The target is the enamine deaminase RidA (YjgF/YER057c/UK114 family) from Bacteroidota.

Target sequence: MERITVLAIVLLTIANLRAQEKTEKNMERKEINPWTWQDERHYAQAIEVKNPERTLYISGQTAIDANGISSTADFKSQLLLSIANLEEVLVKAGYKNTDITRITLYTTSFDELGQNFGTIQEWIVSNNIRTAITVVEVSKLFETTVVELEATAAK

Starting nanobody, numbered sequentially along the chain: QVQLQESGGGLVQAGGSLRLSCAASGTTVSKHNMGWYRQAPGKQREWVAGILIGGSTNYADFVKGRFTISRDNAKNTVFLQMNSLKPEDTAVYYCNRLPLIFDRELGPWGKGTQVTVSS

A model of the two together, with the target as the first chain:
């Protein structure tokens, strides 16, 4: 009885030390940049994630309001609403902007995006987002939408 | 036609300070993400600091805590306050807009302003 109790206490102590050690070894994220030319553009060539507890795959967020109505506003207004919708999903899931690891941005117009890309860079820098990014021009997005943000996050 | 005129460089002792100015014409600095770059002899130009259209600032690691970028929209001018200067900060300094993710080249460039830090 007492020898079993002591062994159980030792085993529980070892388990707690292993759990504490695992907890102290938080998720690691690492930027992988073989080159430096992208630094001034505020994105990474890759984000490596080791030992995440959770991964969030976010559907493309567009300029659709809470009632499901697609915006007909100008490009900048749609971009800001798409960002706001992405952030709402993050908040609802219990994630922060700093948990984002990948963004794919779709647009119907590189010209309009180019005129507004400073807004995206400001959002990235001001929120301390370190992420991989893909930007694609497509012929059409859903209904009247002109920009879409797809993201992945991990913590 | 975009023109960028850098000024305020010079010779300074290590530990000293300089304030660089970039006067722009043919473009509006408040409508672009703007930056400072530097190029030492025999080296590639490297990004130093950025100020974005919303006012957020970001810095290369080698200058963080020592340099401050700012702008005066009424004067269409970007500034770089450089404190605690080191000999390795010696370079020609340039301003330009920050590139978009799909930009291959920036341009046009000004003549730059020489900063020389003596030990």
């Amino acid at each position: 009885m007492e020898r079993i109790t002591v062994l159980a206490i030792v085993l529980l102590t070892i388990a707690n030390l292993r759990a504490q050690e695992k907890t102290e070894k938080n998720m690691e994220r690492k930027e992988i940049n073989p080159w430096t030319w992208q630094d001034e553009r505020h994105y990474a060539q890759a984000i490596e994630v080791k030992n995440p507890e959770r991964t969030l795959y976010i559907s493309g967020q567009t300029a659709i309001d809470a009632n499901g109505i697609s915006s007909t506003a100008d490009f900048k207004s749609q971009l800001l609403l798409s960002i706001a919708n992405l952030e709402e999903v993050l908040v609802k899931a219990g994630y922060k902007n700093t948990d984002i690891t990948r963004i794919t941005l779709y647009t119907t117009s590189f010209d309009e995006l180019g005129q507004n890309f400073g807004t995206i860079q400001e959002w990235i820098v001001s929120n301390n987002i370190r992420t991989a990014i893909t930007v694609v021009e497509v012929s059409k997005l859903f209904e009247t939408t002109v920009v879409e943000l797809e993201a992945t996050a991990a913590k | 036609q975009v023109q960028l005129q850098e000024s305020g460089g010079g010779l300074v002792q290590a530990g000293g300070s300089l304030r660089l100015s970039c006067a722009a014409s043919g473009t509006t600095v408040s409508k672009h993400n703007m930056g400072w770059y530097r190029q030492a002899p025999g080296k590639q130009r490297e990004w130093v600091a950025g100020i974005l259209i919303g006012g957020s600032t970001n810095y290369a690691d080698f200058v963080k805590g020592r340099f401050t970028i700012s702008r005066d929209n009424a004067k269409n001018t970007v500034f770089l306050q450089m404190n605690s200067l080191k000999p390795e900060d010696t370079a020609v300094y340039y301003c330009n807009r920050l590139p978009l993710i799909f930009d291959r080249e920036l341009g046009p460039w000004g003549k730059g302003t020489q900063v020389t830090v003596s030990s």

All structures and outcomes here are computed predictions, and none has been measured in an experiment.

Q: Compare the nanobody's p.Pro99Leu variant with its parent sequence: which is predicted to bind more tightly?

A: The parent sequence. In CDR3, Pro99 rests against the target's Glu40 and Arg41, and its backbone hydrogen-bonds to target Gln121. The variant has no reliable modelled placement, so the cause is unclear.

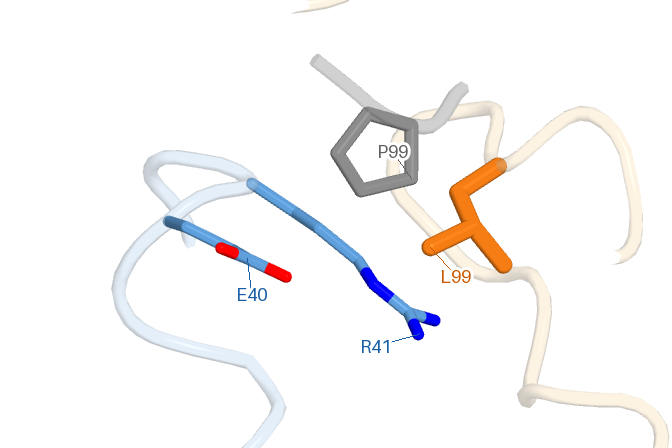
The p.Pro99Leu change near target Glu40 and Arg41, with the old side chain gray, the new one orange and target residues blue. Throughout, dashed lines are the polar contacts of just the one model drawn; the text follows the consensus of the predictions, so the two can differ.

Q: Claim: p.Ile53Phe makes a better predicted binder than the parent sequence. Agree or disagree?

A: Disagree; it is predicted to bind worse. Ile53, in CDR2, lies against target Gly118. An aromatic ring may be too bulky there, but the variant's position on the target is too uncertain to tell.

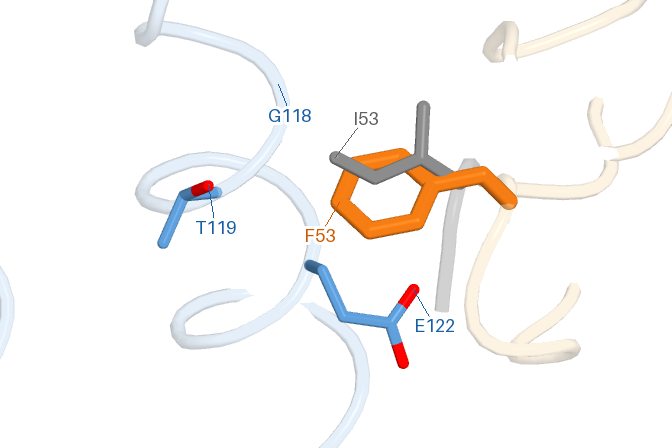
The p.Ile53Phe change near target Gly118, Thr119 and Glu122.

Q: Does p.Ser56Asp sacrifice predicted binding strength?

A: Yes, it does. Ser56, in CDR2, hydrogen-bonds to target Glu122. Aspartate could bring two negative charges together, though no dependable structure confirms this.

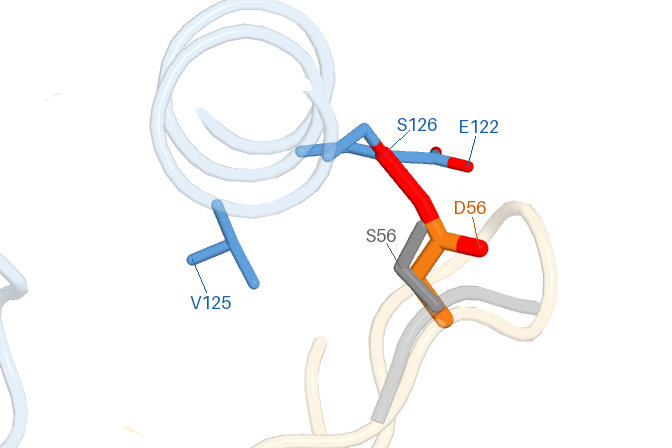
The p.Ser56Asp change near target Glu122, Val125 and Ser126.

Q: Which is expected to bind more tightly, the parent sequence or a variant with p.Leu98Glu, p.Pro99Leu and p.Arg104Lys in CDR3?

A: The variant, by a wide margin, and it becomes the parent sequence. Leu98 only grazes target Glu40 and His42, whereas Glu98 hydrogen-bonds to His42. Leu99 still lies against Glu40 and Arg41, but its backbone bonds to Glu40 instead of Gln121. Position 104 gives up a faint touch on Arg41.

Elsewhere, the binder's Leu52 reaches target His42 and Ser56 reaches target Val125 and Ser126, while Ile53 and Leu100 lose contacts. A polar partner for His42 plausibly helps, but no change can be credited separately. Notably, p.Pro99Leu is unfavorable alone, so context seems to matter.

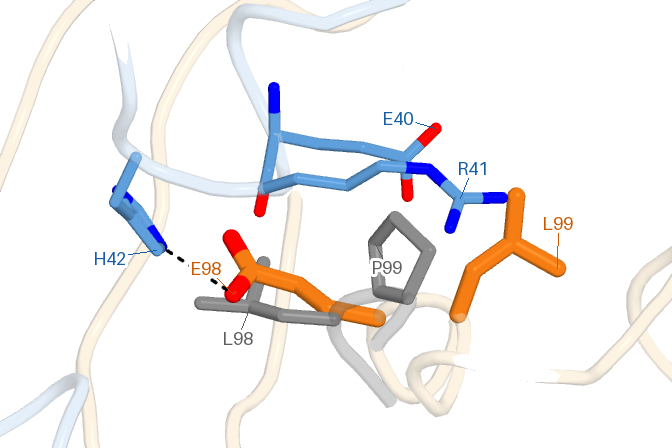
The p.Pro99Leu and p.Leu98Glu changes near target Glu40, Arg41 and His42.

Q: Claim: p.Ser56Asn improves on the parent sequence. Agree or disagree?

A: Disagree; predicted binding is far worse. Ser56 bonds to target Glu122 while nestling against Val125 and Ser126, and the variant cannot be placed reliably. Since asparagine is neutral, size or geometry probably matters here beyond charge.

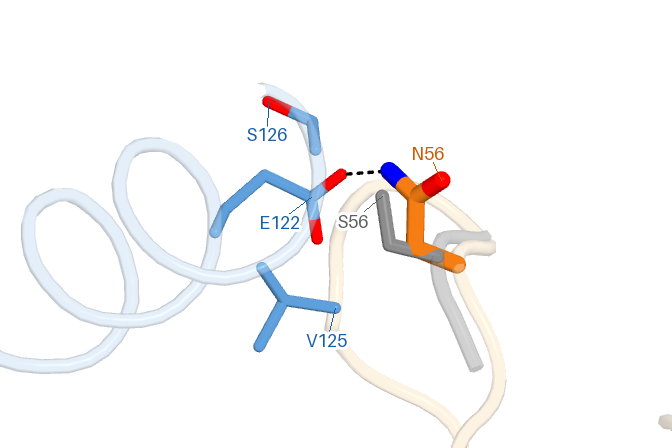
The p.Ser56Asn change near target Glu122, Val125 and Ser126.

Q: Does p.Thr57Asn cost any binding strength?

A: No, predicted strength is preserved, and the parent sequence stays. Either residue at this CDR2 position only brushes target Val125, so little seems to be at stake.

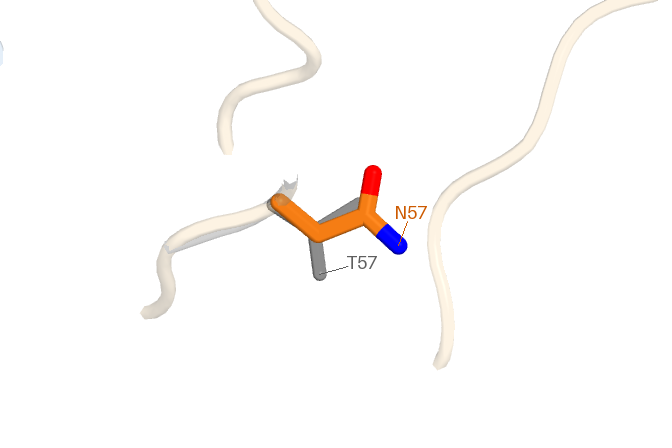
The p.Thr57Asn change, with no target residue close enough to draw.

Q: Compare the parent sequence with a variant carrying p.Gly54Arg, p.Ser56Ala and p.Phe102Tyr: which is predicted to bind more tightly?

A: The parent sequence, by far. Its Gly54 backbone and Ser56 hydrogen-bond to target Glu122, and Phe102, in CDR3, lies on target Phe110 and Gly114. Alanine lacks serine's hydroxyl, but with three changes and no trustworthy complex, the loss cannot be apportioned.

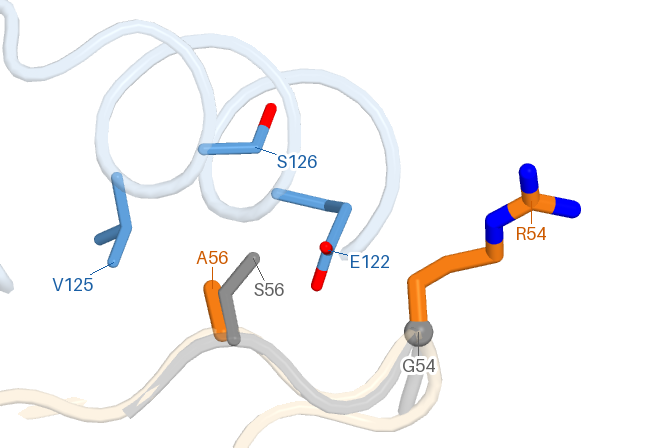
The p.Ser56Ala and p.Gly54Arg changes near target Glu122, Val125 and Ser126, with the variant laid onto the parent sequence's pose.

Q: Claim: p.Leu106Lys makes a better binder. Agree or disagree?

A: Agree, it is predicted to bind better and is carried forward. Leu106, in CDR3, has no lasting contact, while Lys106 forms a salt bridge with target Glu40. The binder's Glu98 also settles against Glu40. The gain likely comes from giving that acidic residue a positive partner.

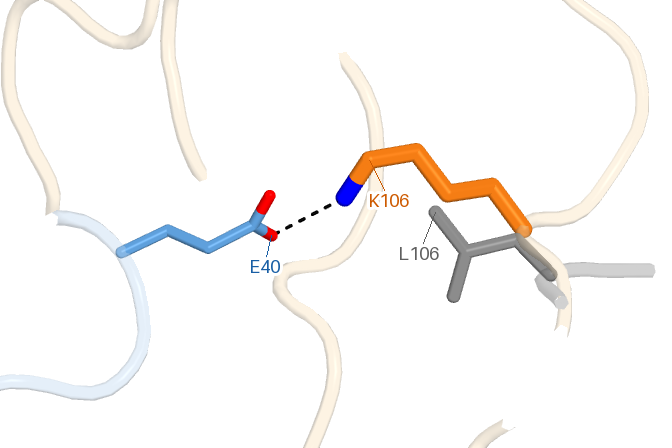
The p.Leu106Lys change near target Glu40.

Q: Is predicted binding strength sacrificed by p.Asn58His?

A: Yes, heavily. Like Asn58, the new CDR2 histidine hydrogen-bonds to target His42 and lies against it. It also reaches target Val125, while the binder's Phe102 gains target Val135 and the Asp103 backbone bonds to target Arg41. These added contacts do not explain the loss.

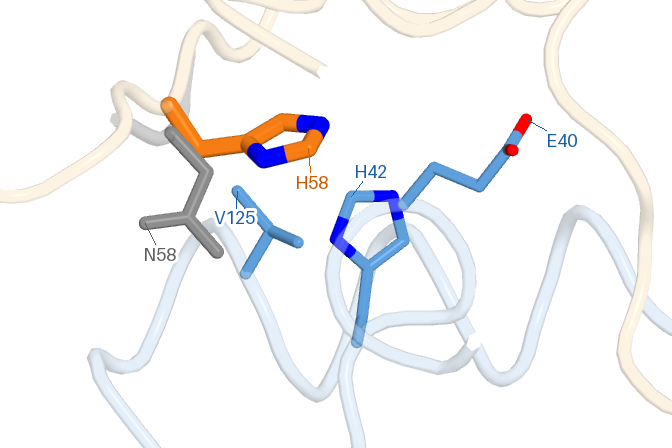
The p.Asn58His change near target Glu40, His42 and Val125.

Q: Which should bind more tightly, the parent sequence or a variant with p.Gly55Glu, p.Ser56Gly and p.Asp103Asn?

A: The parent sequence is predicted to. Binder positions 55 and 103 remain marginal, skimming target Glu122 and Arg41 respectively. Gly56 bonds to Glu122 through its backbone but lacks serine's fit against Val125 and Ser126, and the binder's Ile101 loses target Val135. The missing serine is a plausible cause, though it is not isolated.

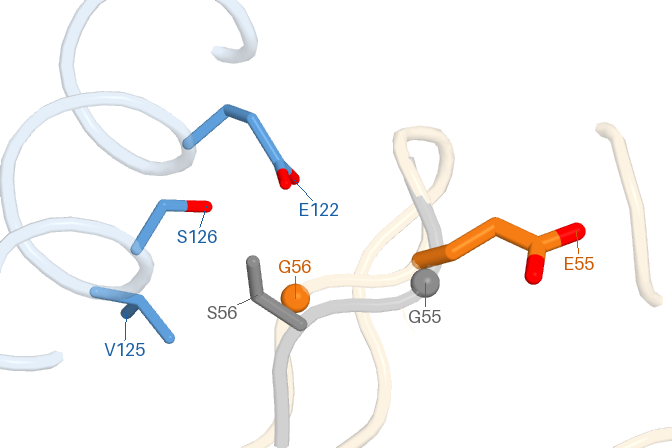
The p.Ser56Gly and p.Gly55Glu changes near target Glu122, Val125 and Ser126.

Q: Claim: p.Phe102Tyr alone outperforms the parent sequence. Agree or disagree?

A: Disagree; it is expected to bind far worse. Phe102 covers target Phe110, Leu113 and Gly114. Tyrosine hydrogen-bonds to the Gly114 backbone and meets Phe117, but leaves Phe110 and Leu113. The binder's Ser56 gains a bond to target Ser126, and Glu98 slips off target Glu40. New hydrogen bonds apparently cannot repay the lost hydrophobic contact.

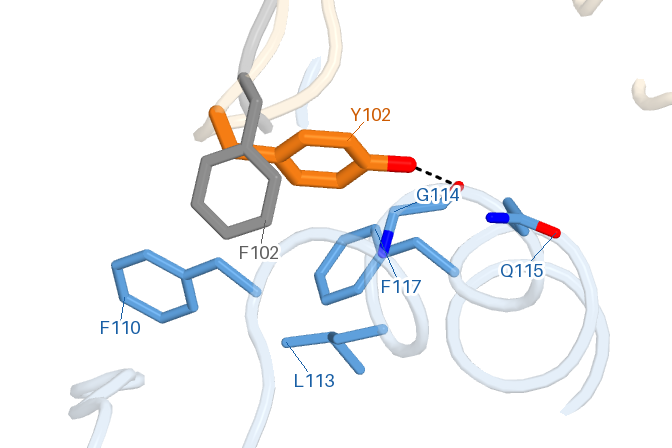
The p.Phe102Tyr change near target Phe110, Leu113, Gly114 and Phe117.

Q: Do p.Ser56Asn, p.Glu98Tyr and p.Phe102Ile together sacrifice binding strength?

A: Yes, predicted strength falls sharply, and no reliable complex emerges. The changes replace the binder's partners for target Glu122, His42 and Phe110 at once. Since p.Ser56Asn is already very damaging alone, little can be inferred about the other two.

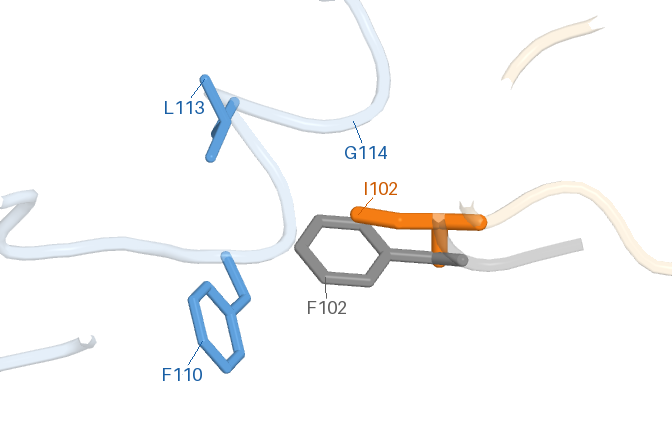
The p.Phe102Ile change near target Phe110, Leu113 and Gly114.

Q: Compare the p.Leu52Met variant with the parent sequence: which has the tighter predicted binding?

A: The parent sequence. Leu52, in CDR2, fits among target His42, Gln121, Glu122 and Val125, and methionine keeps all but Gln121. Branched leucine may fill this space better than a slender, flexible chain.

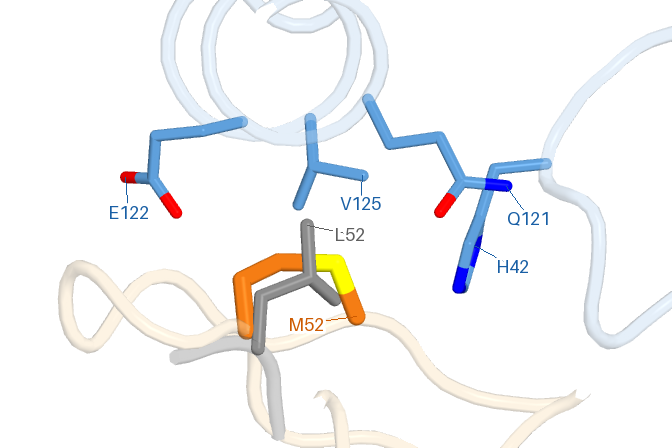
The p.Leu52Met change near target His42, Gln121, Glu122 and Val125.

Q: Claim: combining p.Gly54Ser, p.Leu99Ala and p.Leu100Arg gives a better binder. Agree or disagree?

A: Disagree; the prediction is far worse. Ser54 turns a light touch on target Glu122 into a hydrogen bond, and Ala99 keeps leucine's contacts. Arg100 retains the parent sequence's backbone bond to target Arg41, bonds to the Gly114 backbone and meets Phe117. The binder's Ile101 gains target Tyr43 and Ile133, and Ser56 bonds to target Ser126.

However, Leu52 loses target His42 and Gln121, and Ser56 loses Val125. Looser CDR2 packing, or a positive charge near Arg41, may outweigh the gains, but no single change can be blamed.

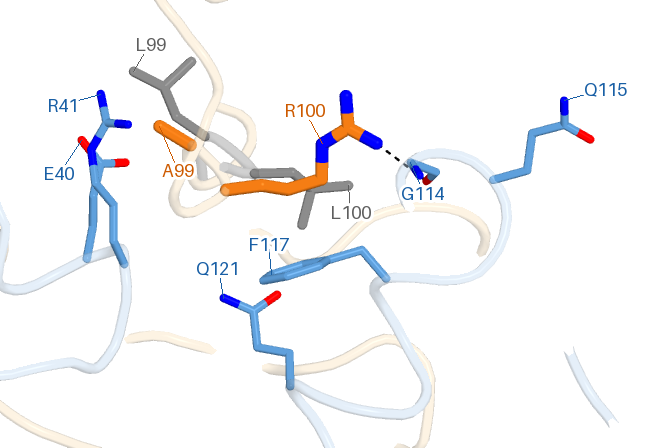
The p.Leu100Arg and p.Leu99Ala changes near target Glu40, Arg41, Gly114 and Phe117.

Q: Does p.Leu100Asp sacrifice binding strength?

A: No, predicted strength improves, and this becomes the parent sequence. This CDR3 position trades its backbone bond to target Arg41 for contact with target Phe117, which the binder's Phe102 now reaches too. Better seating of the loop may be the reason. A negative charge might also suit nearby Arg41, although no salt bridge appears.

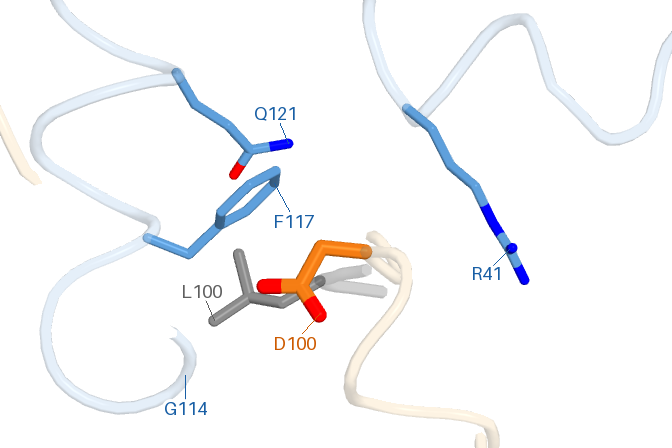
The p.Leu100Asp change near target Arg41, Gly114, Phe117 and Gln121.

Q: Which is predicted to bind more tightly, the p.Thr57Tyr variant or the parent sequence?

A: Neither; they look equivalent, so the parent sequence is kept. Even tyrosine only grazes target Val125, suggesting that position 57 lies outside the working interface. The binder's Ser56 loses a backbone bond to target Glu122 without evident cost.

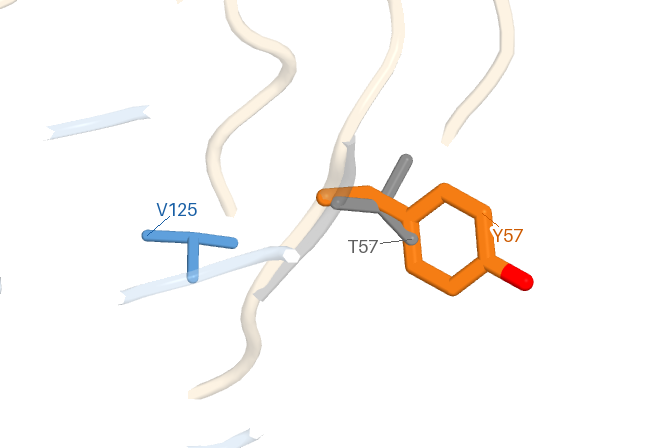
The p.Thr57Tyr change near target Val125.

Q: Claim: p.Ser56Arg is an improvement on the parent sequence. Agree or disagree?

A: Disagree; it is predicted to bind worse. Arginine lies against target Glu122 and Ser126 but forms no salt bridge, and loses serine's hydrogen bonding to Glu122 and contact with Val125. Serine's compact fit seems to count for more than an opposite charge.

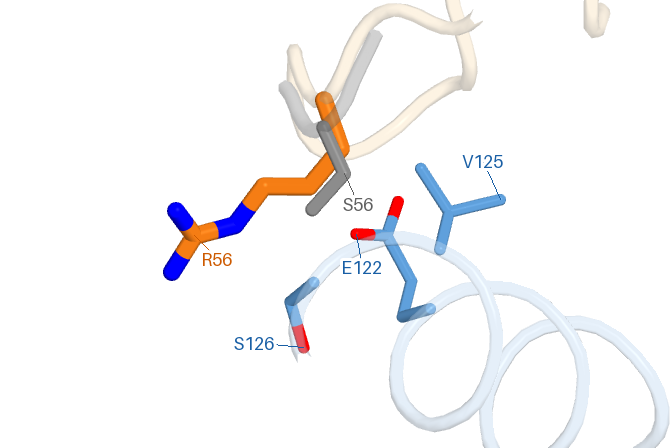
The p.Ser56Arg change near target Glu122, Val125 and Ser126.

The best design overall carries p.Leu98Glu, p.Pro99Leu, p.Leu100Asp, p.Arg104Lys and p.Leu106Lys, all in CDR3. It is predicted to bind far better than the start, with a confidently modelled interface.

Final sequence: QVQLQESGGGLVQAGGSLRLSCAASGTTVSKHNMGWYRQAPGKQREWVAGILIGGSTNYADFVKGRFTISRDNAKNTVFLQMNSLKPEDTAVYYCNRELDIFDKEKGPWGKGTQVTVSS

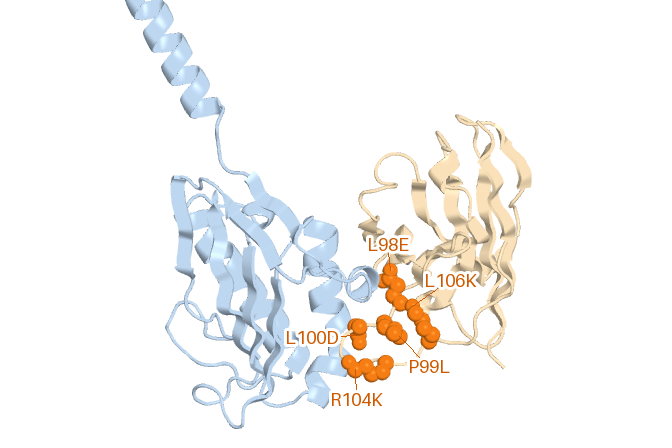
The final complex, with the target pale blue, the binder pale orange and side chains that differ from the start as orange spheres.

The predictions favor polar partners around target Glu40 and His42. The binder's Lys106 pairs with Glu40, which Tyr37 and the Leu99 backbone also hydrogen-bond, while Glu98 and Asn58 bond to His42 and Trp47 lies against both. On the target's Phe110, Leu113, Phe117 and Val135, they favor nonpolar cover from Phe102 and Ile101, with aspartate beside them at position 100. Along the target helix bearing Gln121, Glu122 and Val125, they favor branched Leu52 and small, hydrogen-bonding Ser56, while Asn33 stays bonded to Gln121.

Binder position 57 appears tolerant but offers no gain. The predictions argue against replacing Ser56, and against methionine at 52, phenylalanine at 53, histidine at 58 or tyrosine at 102, even where the replacement adds contacts.